Designing a minibinder for a Cardinium virulence-associated E family protein

The target is a virulence-associated E family protein from an unclassified Candidatus Cardinium, and the sequence used here may be a single domain of it.

Target sequence: MIMLVEKRPVVETEQKLVVDQGVNKEKTIKTKEMILQRTNQVSLISHLVSGFDPVNVEGNYQSKSSSRVSIYFGKVSKKWKFKCHQTDQEGDVFALWGYCYGLDYPTQLNDILEHMNRKLSLGL

The site combines a patch of strands, the loops beside them and the target's N-terminal segment. The binder has 91 residues and is built from helices.

Starting binder: QEYTDEEVYEGLKQSFELSEDYFRREGLDISFETFKALGPSKHEQREFFERAQTKLDSLYYENAGEDADEVFMRELPKVLAALFYELKRAR

Co-folded model of the target and the binder:
Amino acid sequence: MIMLVEKRPVVETEQKLVVDQGVNKEKTIKTKEMILQRTNQVSLISHLVSGFDPVNVEGNYQSKSSSRVSIYFGKVSKKWKFKCHQTDQEGDVFALWGYCYGLDYPTQLNDILEHMNRKLSLGL
Amino acid sequence: QEYTDEEVYEGLKQSFELSEDYFRREGLDISFETFKALGPSKHEQREFFERAQTKLDSLYYENAGEDADEVFMRELPKVLAALFYELKRAR
């Protein structure tokens, strides 16, 4: 909800101990939240585009797939976003990962998350 | 932290309600009721919601010199209409 429902902040559960029964799906199926507990959006973008600088932040960059993409912080979603203006592909950092590695974000999200886990050695 | 399914549903409802005058004026058969009649699953509702946010994020970035409320009120109904017809065609 765009202007009417503020996105809830990330809940940092400092000492949340994962109990096996409640997290069986986490052991077999990864989620965006699990990835973002082990890394962060800025680190993901830095992996995917050349010369990304969190200080100079928004702009046009060369992606790992050699396409130029706009990287910006979404004021409505409160998430980092990309857009390739030649293909109109766009989305969050997970969609950017799929774009760079040739995985279709809507249909291959699980493949994207597993690839992130392996490529970045997240230990999931 | 992601929005809950309830937040997504209410956000979609409010977004369509804010856009009702535009849809009526343009003669488009679009409303929260016609959106619900398409029978979108919770997953489809979430994807619709998130894609709408992404489109608006992009428009705010591209129109950074304009008043944010003006961009929102102008573009929201156009974004909803485009996504509505995409969903309808996928049926």

All structures and binding effects here are computed, with none measured by experiment. Each round makes one mutation in the template, meaning the best design so far, and compares the two.

1. Binder D57, in helix 3, lies against target G74, V76 and K81. It hydrogen-bonds to S77 and the K75–S77 backbone, and forms a salt bridge with K81. What's the likely effect of D57→E? Likely a large loss in binding. Glutamate keeps the salt bridge but gives up the bond to the K75 backbone and the packing against K81. Its extra carbon probably puts the carboxylate out of register with the loop. D57 stays.

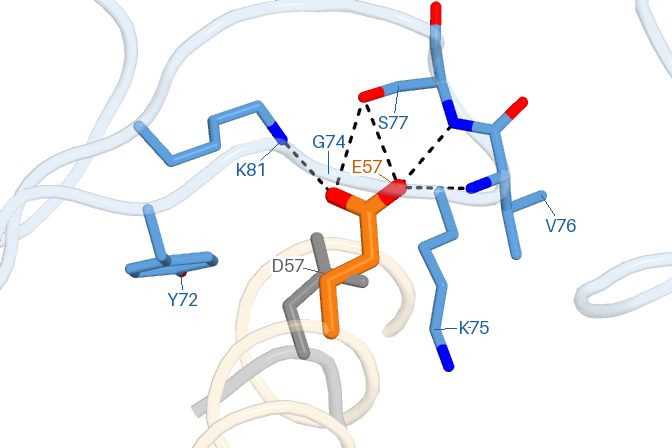
D57→E beside target Y72, G74, K75, V76, S77 and K81, with the old side chain gray, the new one orange and target residues blue. Here and below, any dashes link polar atoms that lie close in one sampled model; the description keeps to bonds found in a majority of the models.

2. Binder Y60, in helix 3, rests on target K75 and V76. If Y60→N were adopted, would it be worth keeping? No, predicted binding declines sharply, so it is dropped. The variant cannot be placed reliably on the target, leaving its contacts unknown. A small polar amide may be a poor substitute for the ring beside valine and the carbon chain of lysine.

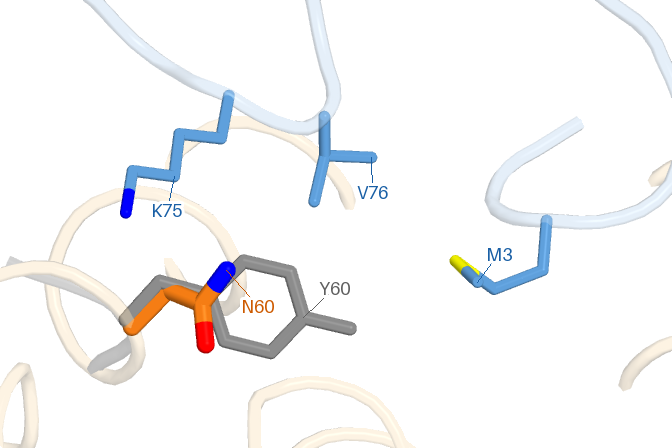
Y60→N overlaid on the template's pose, near target M3, K75 and V76.

3. Binder E2, in the N-terminal loop, only grazes target E33 and K79. Is E2→Q likely to strengthen binding? No, it probably weakens it greatly, and E2 remains. No dependable model of the complex emerges. Removing the negative charge might cost an attraction to K79, but such light contact does not explain so large a change.

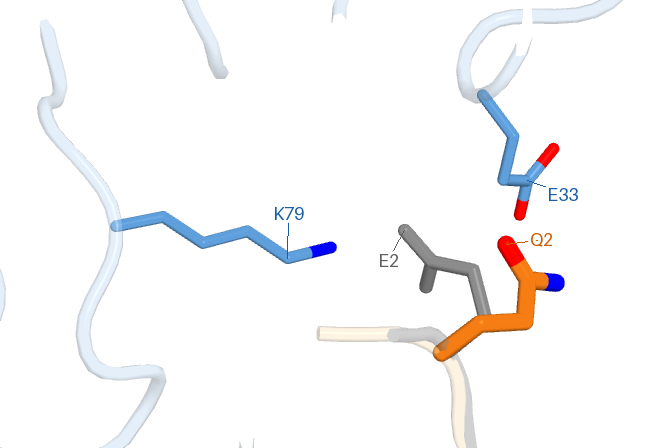
E2→Q overlaid on the template's pose, near target E33 and K79.

4. How would binding shift if the binder took on Y60→I, replacing the ring that lies on target K75 and V76? It would probably strengthen, and this variant becomes the template. Isoleucine only brushes those residues. Binder F72 gains contact with target V76, while binder Y3 and Y61 lose their packing on target E6 and E58, respectively. Given the asparagine result, a compact nonpolar side chain may suit this spot, perhaps by letting its neighbors settle around V76.

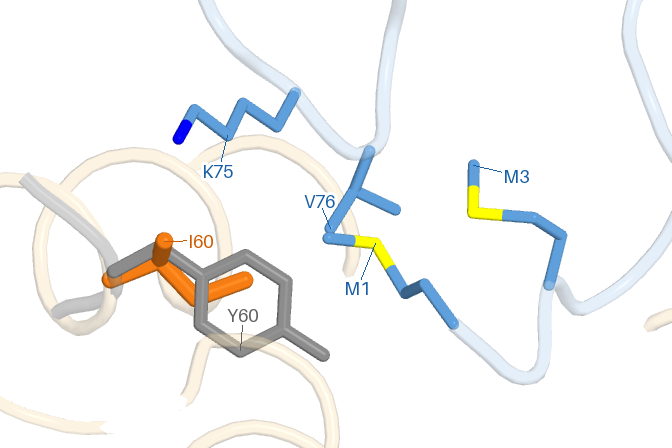
Y60→I with target M1, M3, K75 and V76.

5. Binder E47, in helix 3, makes no lasting contact with the target. What's the likely effect of E47→L? Likely a large loss in binding, so the template keeps E47. The variant has no trustworthy docking position, and the contacts offer no explanation. Losing a charge could affect the binder's own fold or its attraction to a lysine-rich site.

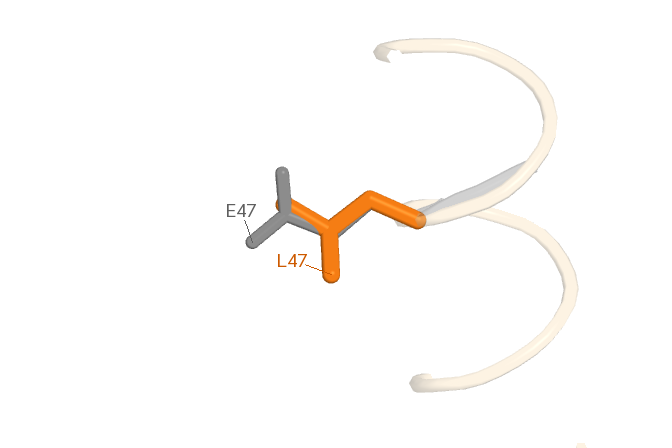
E47→L overlaid on the template's pose, with no target residue near enough to draw.

6. Binder Y85, in helix 4, also lacks a consistent target partner. If Y85→E were adopted, would it be worth keeping? No, computed binding falls steeply, and Y85 stays. Glutamate finds no partner either. Elsewhere, binder E7 switches its salt bridge from target R8 to K7, and binder S58 loses its backbone hydrogen bond to target Y72. The tyrosine may support the interface indirectly by holding the helices together.

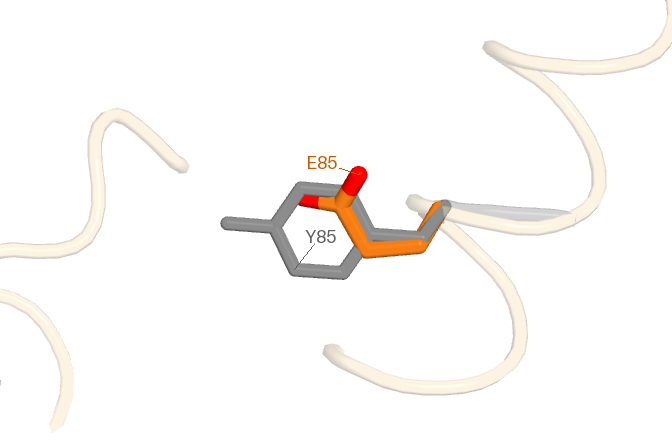
Y85→E with the template overlaid on the variant's pose and no target residue in drawing range.

7. Binder D57 bonds to the target's K75–S77 loop, pairs with K81 and, in this template, also touches Y72. Is D57→S likely to strengthen binding? No, it probably weakens it severely, and it is set aside. The modelled complex is too uncertain to show new contacts. Serine is shorter and uncharged, so it presumably cannot engage both loop and lysine.

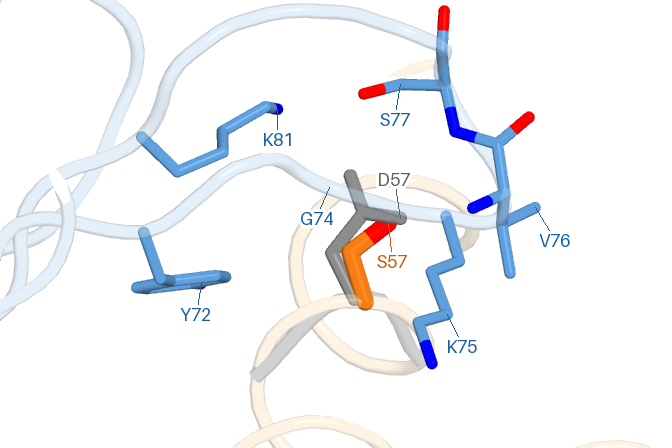
D57→S overlaid on the template's pose, among target Y72, G74, K75, V76, S77 and K81.

8. Binder T54, in helix 3, hydrogen-bonds to target K81 and sits against E90. How would binding shift with T54→Q? It would likely weaken a great deal, so T54 is retained. No clear bound arrangement is found. Glutamine can also form hydrogen bonds, but it may be too long for the space that threonine occupies.

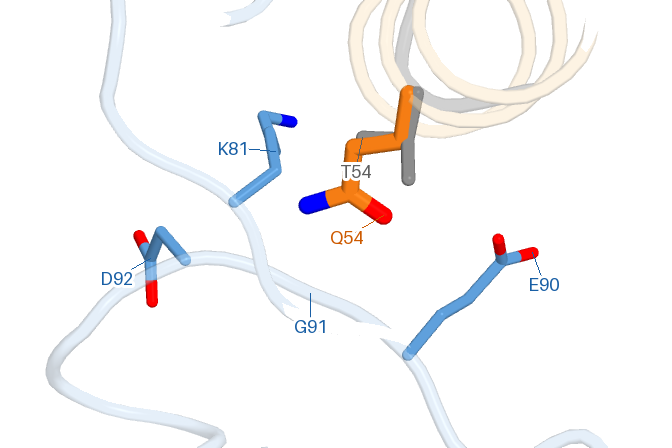
T54→Q overlaid on the template's pose, near target K81, E90, G91 and D92.

9. Binder D69, in helix 4, makes only faint contact with target I2. What's the likely effect of D69→E? Likely no real change in binding, and the template stands. Glutamate reaches target M1, and binder Y61 regains contact with target E58. The end of the target chain may be flexible enough to accept either length of acid.

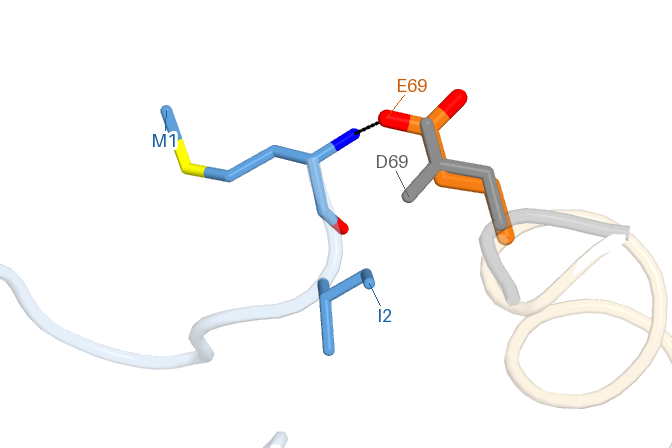
D69→E with target M1 and I2.

10. If D57→T were adopted, replacing the binder carboxylate that links target K81 and the K75–S77 loop, would it be worth keeping? No, predicted binding declines heavily, so it is not kept. The binder sits differently, with T57 merely skimming target I2. Together with the glutamate and serine results, this suggests that the site needs both the charge and the length of aspartate.

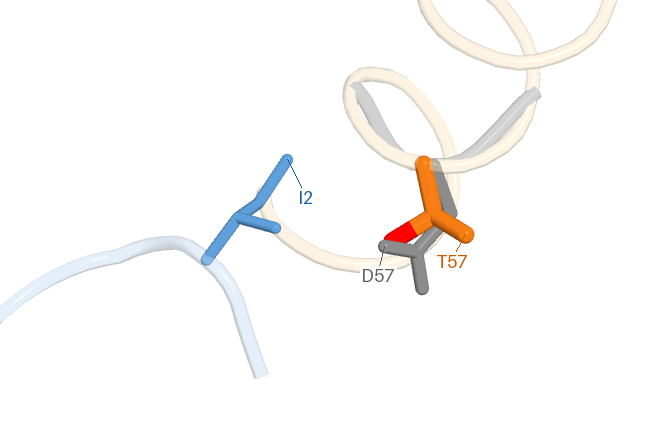
D57→T near target I2, with the template overlaid on the variant's pose.

11. Binder Y61, in helix 3, leans on target Y72. Is Y61→Q likely to strengthen binding? No, it probably makes it far weaker, and Y61 stays. The variant's position on the target is unresolved. A flexible amide presumably cannot replace the broad surface that one aromatic ring offers another.

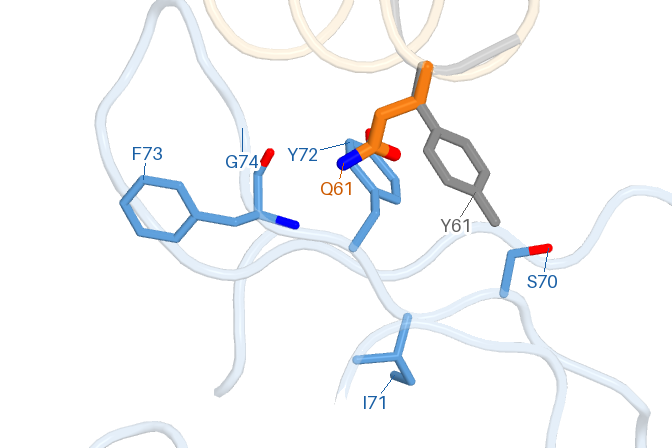
Y61→Q overlaid on the template's pose, beside target S70 through G74.

12. Binder Q1, at the tip of the N-terminal loop, hydrogen-bonds through its backbone to target K7. How would binding shift with Q1→V? It would likely weaken greatly, so Q1 remains. Valine has no stable target contact, and the binder docks differently. A polar residue may suit this chain end, though losing a backbone bond hardly explains the size of the effect.

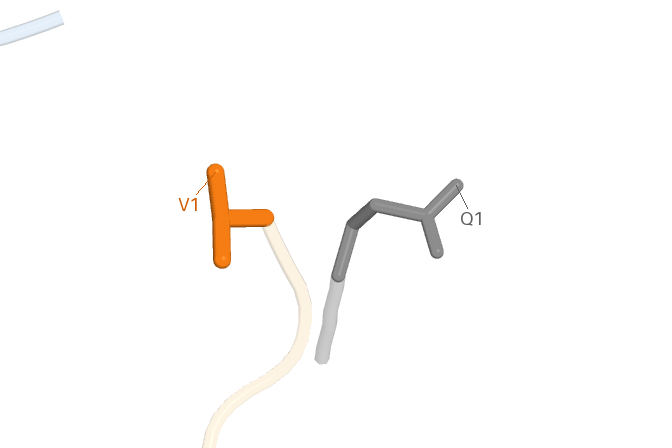
Q1→V with the template overlaid on the variant's pose and no target residue close enough to show.

13. Binder S58, in helix 3, meets target Y72 through a backbone hydrogen bond. What's the likely effect of S58→W? Likely a gain in binding, and W58 joins I60 in the template. Tryptophan keeps that bond and spreads across target S70, Y72, K83 and H85. Binder I60 and Y61 now press on target K75 and E58, respectively, while binder E62 loses its salt bridge to target K83. The surface covered by the large ring probably outweighs that loss.

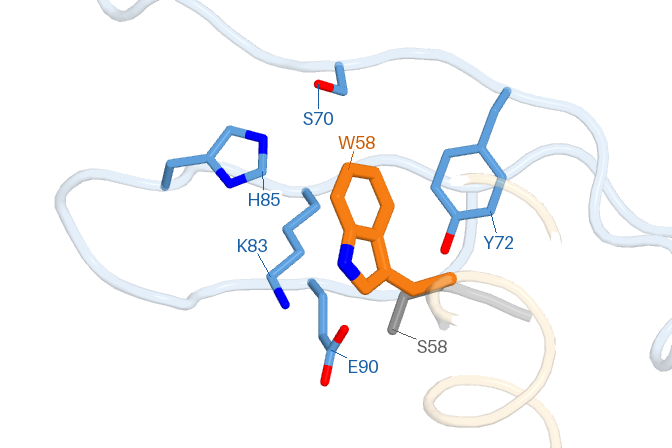
S58→W with target S70, Y72, K83, H85 and E90.

14. Binder F72, in helix 4, nestles among target I2, L4 and V76. If F72→M were adopted, would it be worth keeping? Not especially; modelled binding barely changes, and F72 stays. Methionine holds L4 and V76 but lets go of I2, and binder D69 loses its hydrogen bonds to the backbone of target M1 and I2. A flexible hydrophobic chain seems able to stand in for the ring.

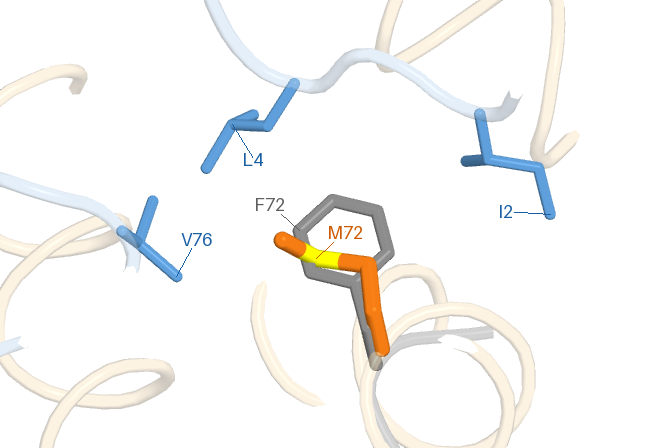
F72→M with target I2, L4 and V76.

15. Binder S15, in helix 1, is just within reach of target L4. Is S15→D likely to strengthen binding? No, it is probably neutral, and the template is unchanged. Aspartate makes no persistent contact, and binder F49 slips off target V5. The position seems too peripheral for the added charge to matter.

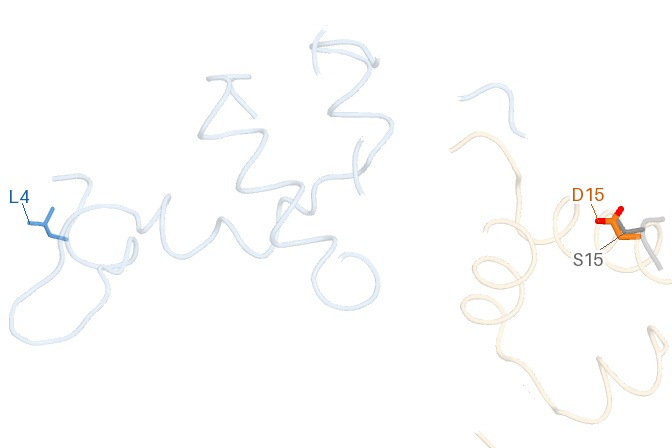
S15→D with target L4.

16. How would binding shift if the binder took on F72→I, replacing the ring that contacts target I2, L4 and V76? It would probably not shift, so F72 is kept. The binder moves somewhat, isoleucine retains only V76, and binder F49 and D69 lose contacts with target V5 and M1, respectively. As with methionine, a nonpolar contact with V76 may be enough.

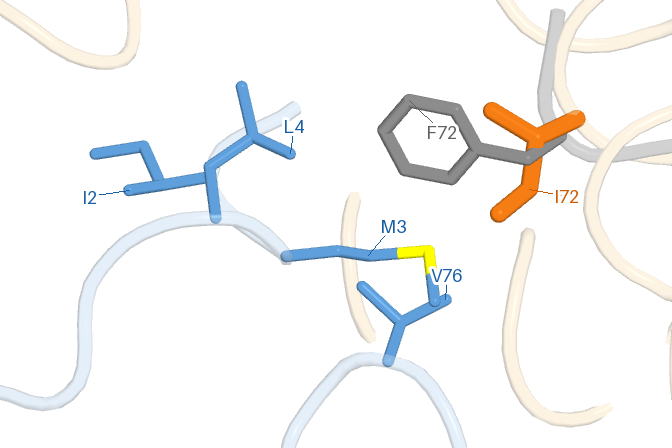
F72→I with target I2, M3, L4 and V76.

17. Binder F49, in helix 3, lies against target L4 and V5. What's the likely effect of F49→W? Likely no real change in binding, and it is not carried forward. The larger ring has no regular contact with the target, which suggests that the phenylalanine's packing contributes little.

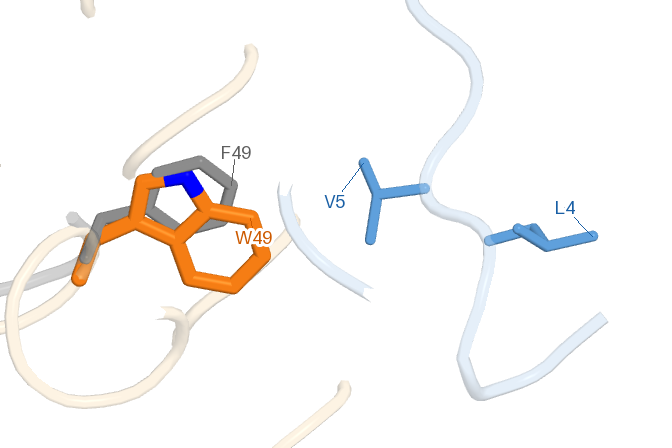
F49→W with target L4 and V5.

18. Binder Q14, in helix 1, lightly brushes target M3, L4 and V5. If Q14→K were adopted, would it be worth keeping? Not especially; expected binding is about the same, and Q14 stays. Lysine does not settle against the target. This nonpolar stretch offers it no charged partner, and there is probably little contact to lose.

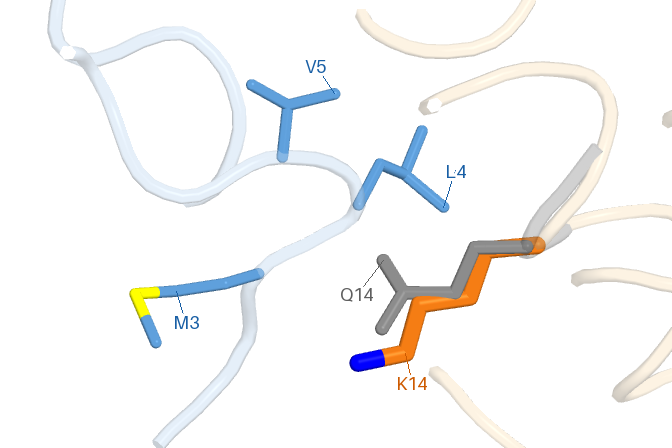
Q14→K with target M3, L4 and V5.

The best design in the series is the template from round 13, which carries Y60→I and S58→W. It is predicted to bind far better than the starting binder, and its interface is modelled with confidence.

Final binder: QEYTDEEVYEGLKQSFELSEDYFRREGLDISFETFKALGPSKHEQREFFERAQTKLDWLIYENAGEDADEVFMRELPKVLAALFYELKRAR

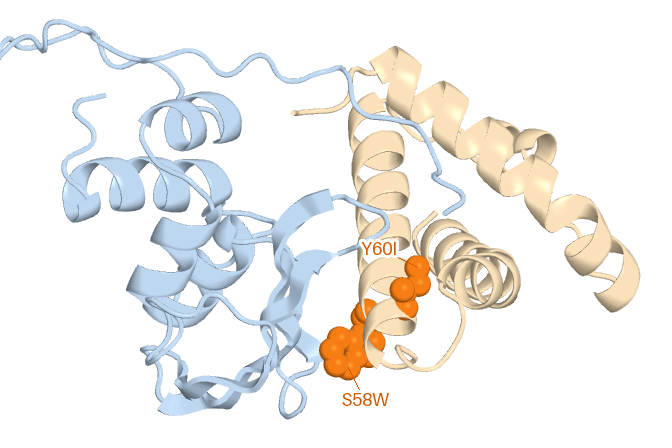
The whole final complex, with the target pale blue, the binder pale orange and the side chains from S58→W and Y60→I as orange spheres.

What does this target want from a binder? The predictions favor an interface centered on helix 3. Binder position 57 calls for aspartate, whose short, charged side chain joins the target's K75–S77 loop to K81. Beside it, they favor a small hydrogen-bonding threonine at 54, a large tryptophan at 58 over target S70, Y72, K83 and H85, a compact nonpolar isoleucine at 60, and an aromatic tyrosine at 61 against target Y72. Binder K55 adds a salt bridge to target E90, though no round tests it.

The region facing the target's N-terminal residues appears more tolerant. Binder position 72 accepts phenylalanine, methionine or isoleucine, and the mutations tried at 14, 15, 49 and 69 make little predicted difference. The predictions argue against lengthening or neutralizing D57 and against the amide replacements at 54, 60 and 61. They also favor keeping binder Q1, E2, E47 and Y85, since a residue with little or no target contact can still be costly to change.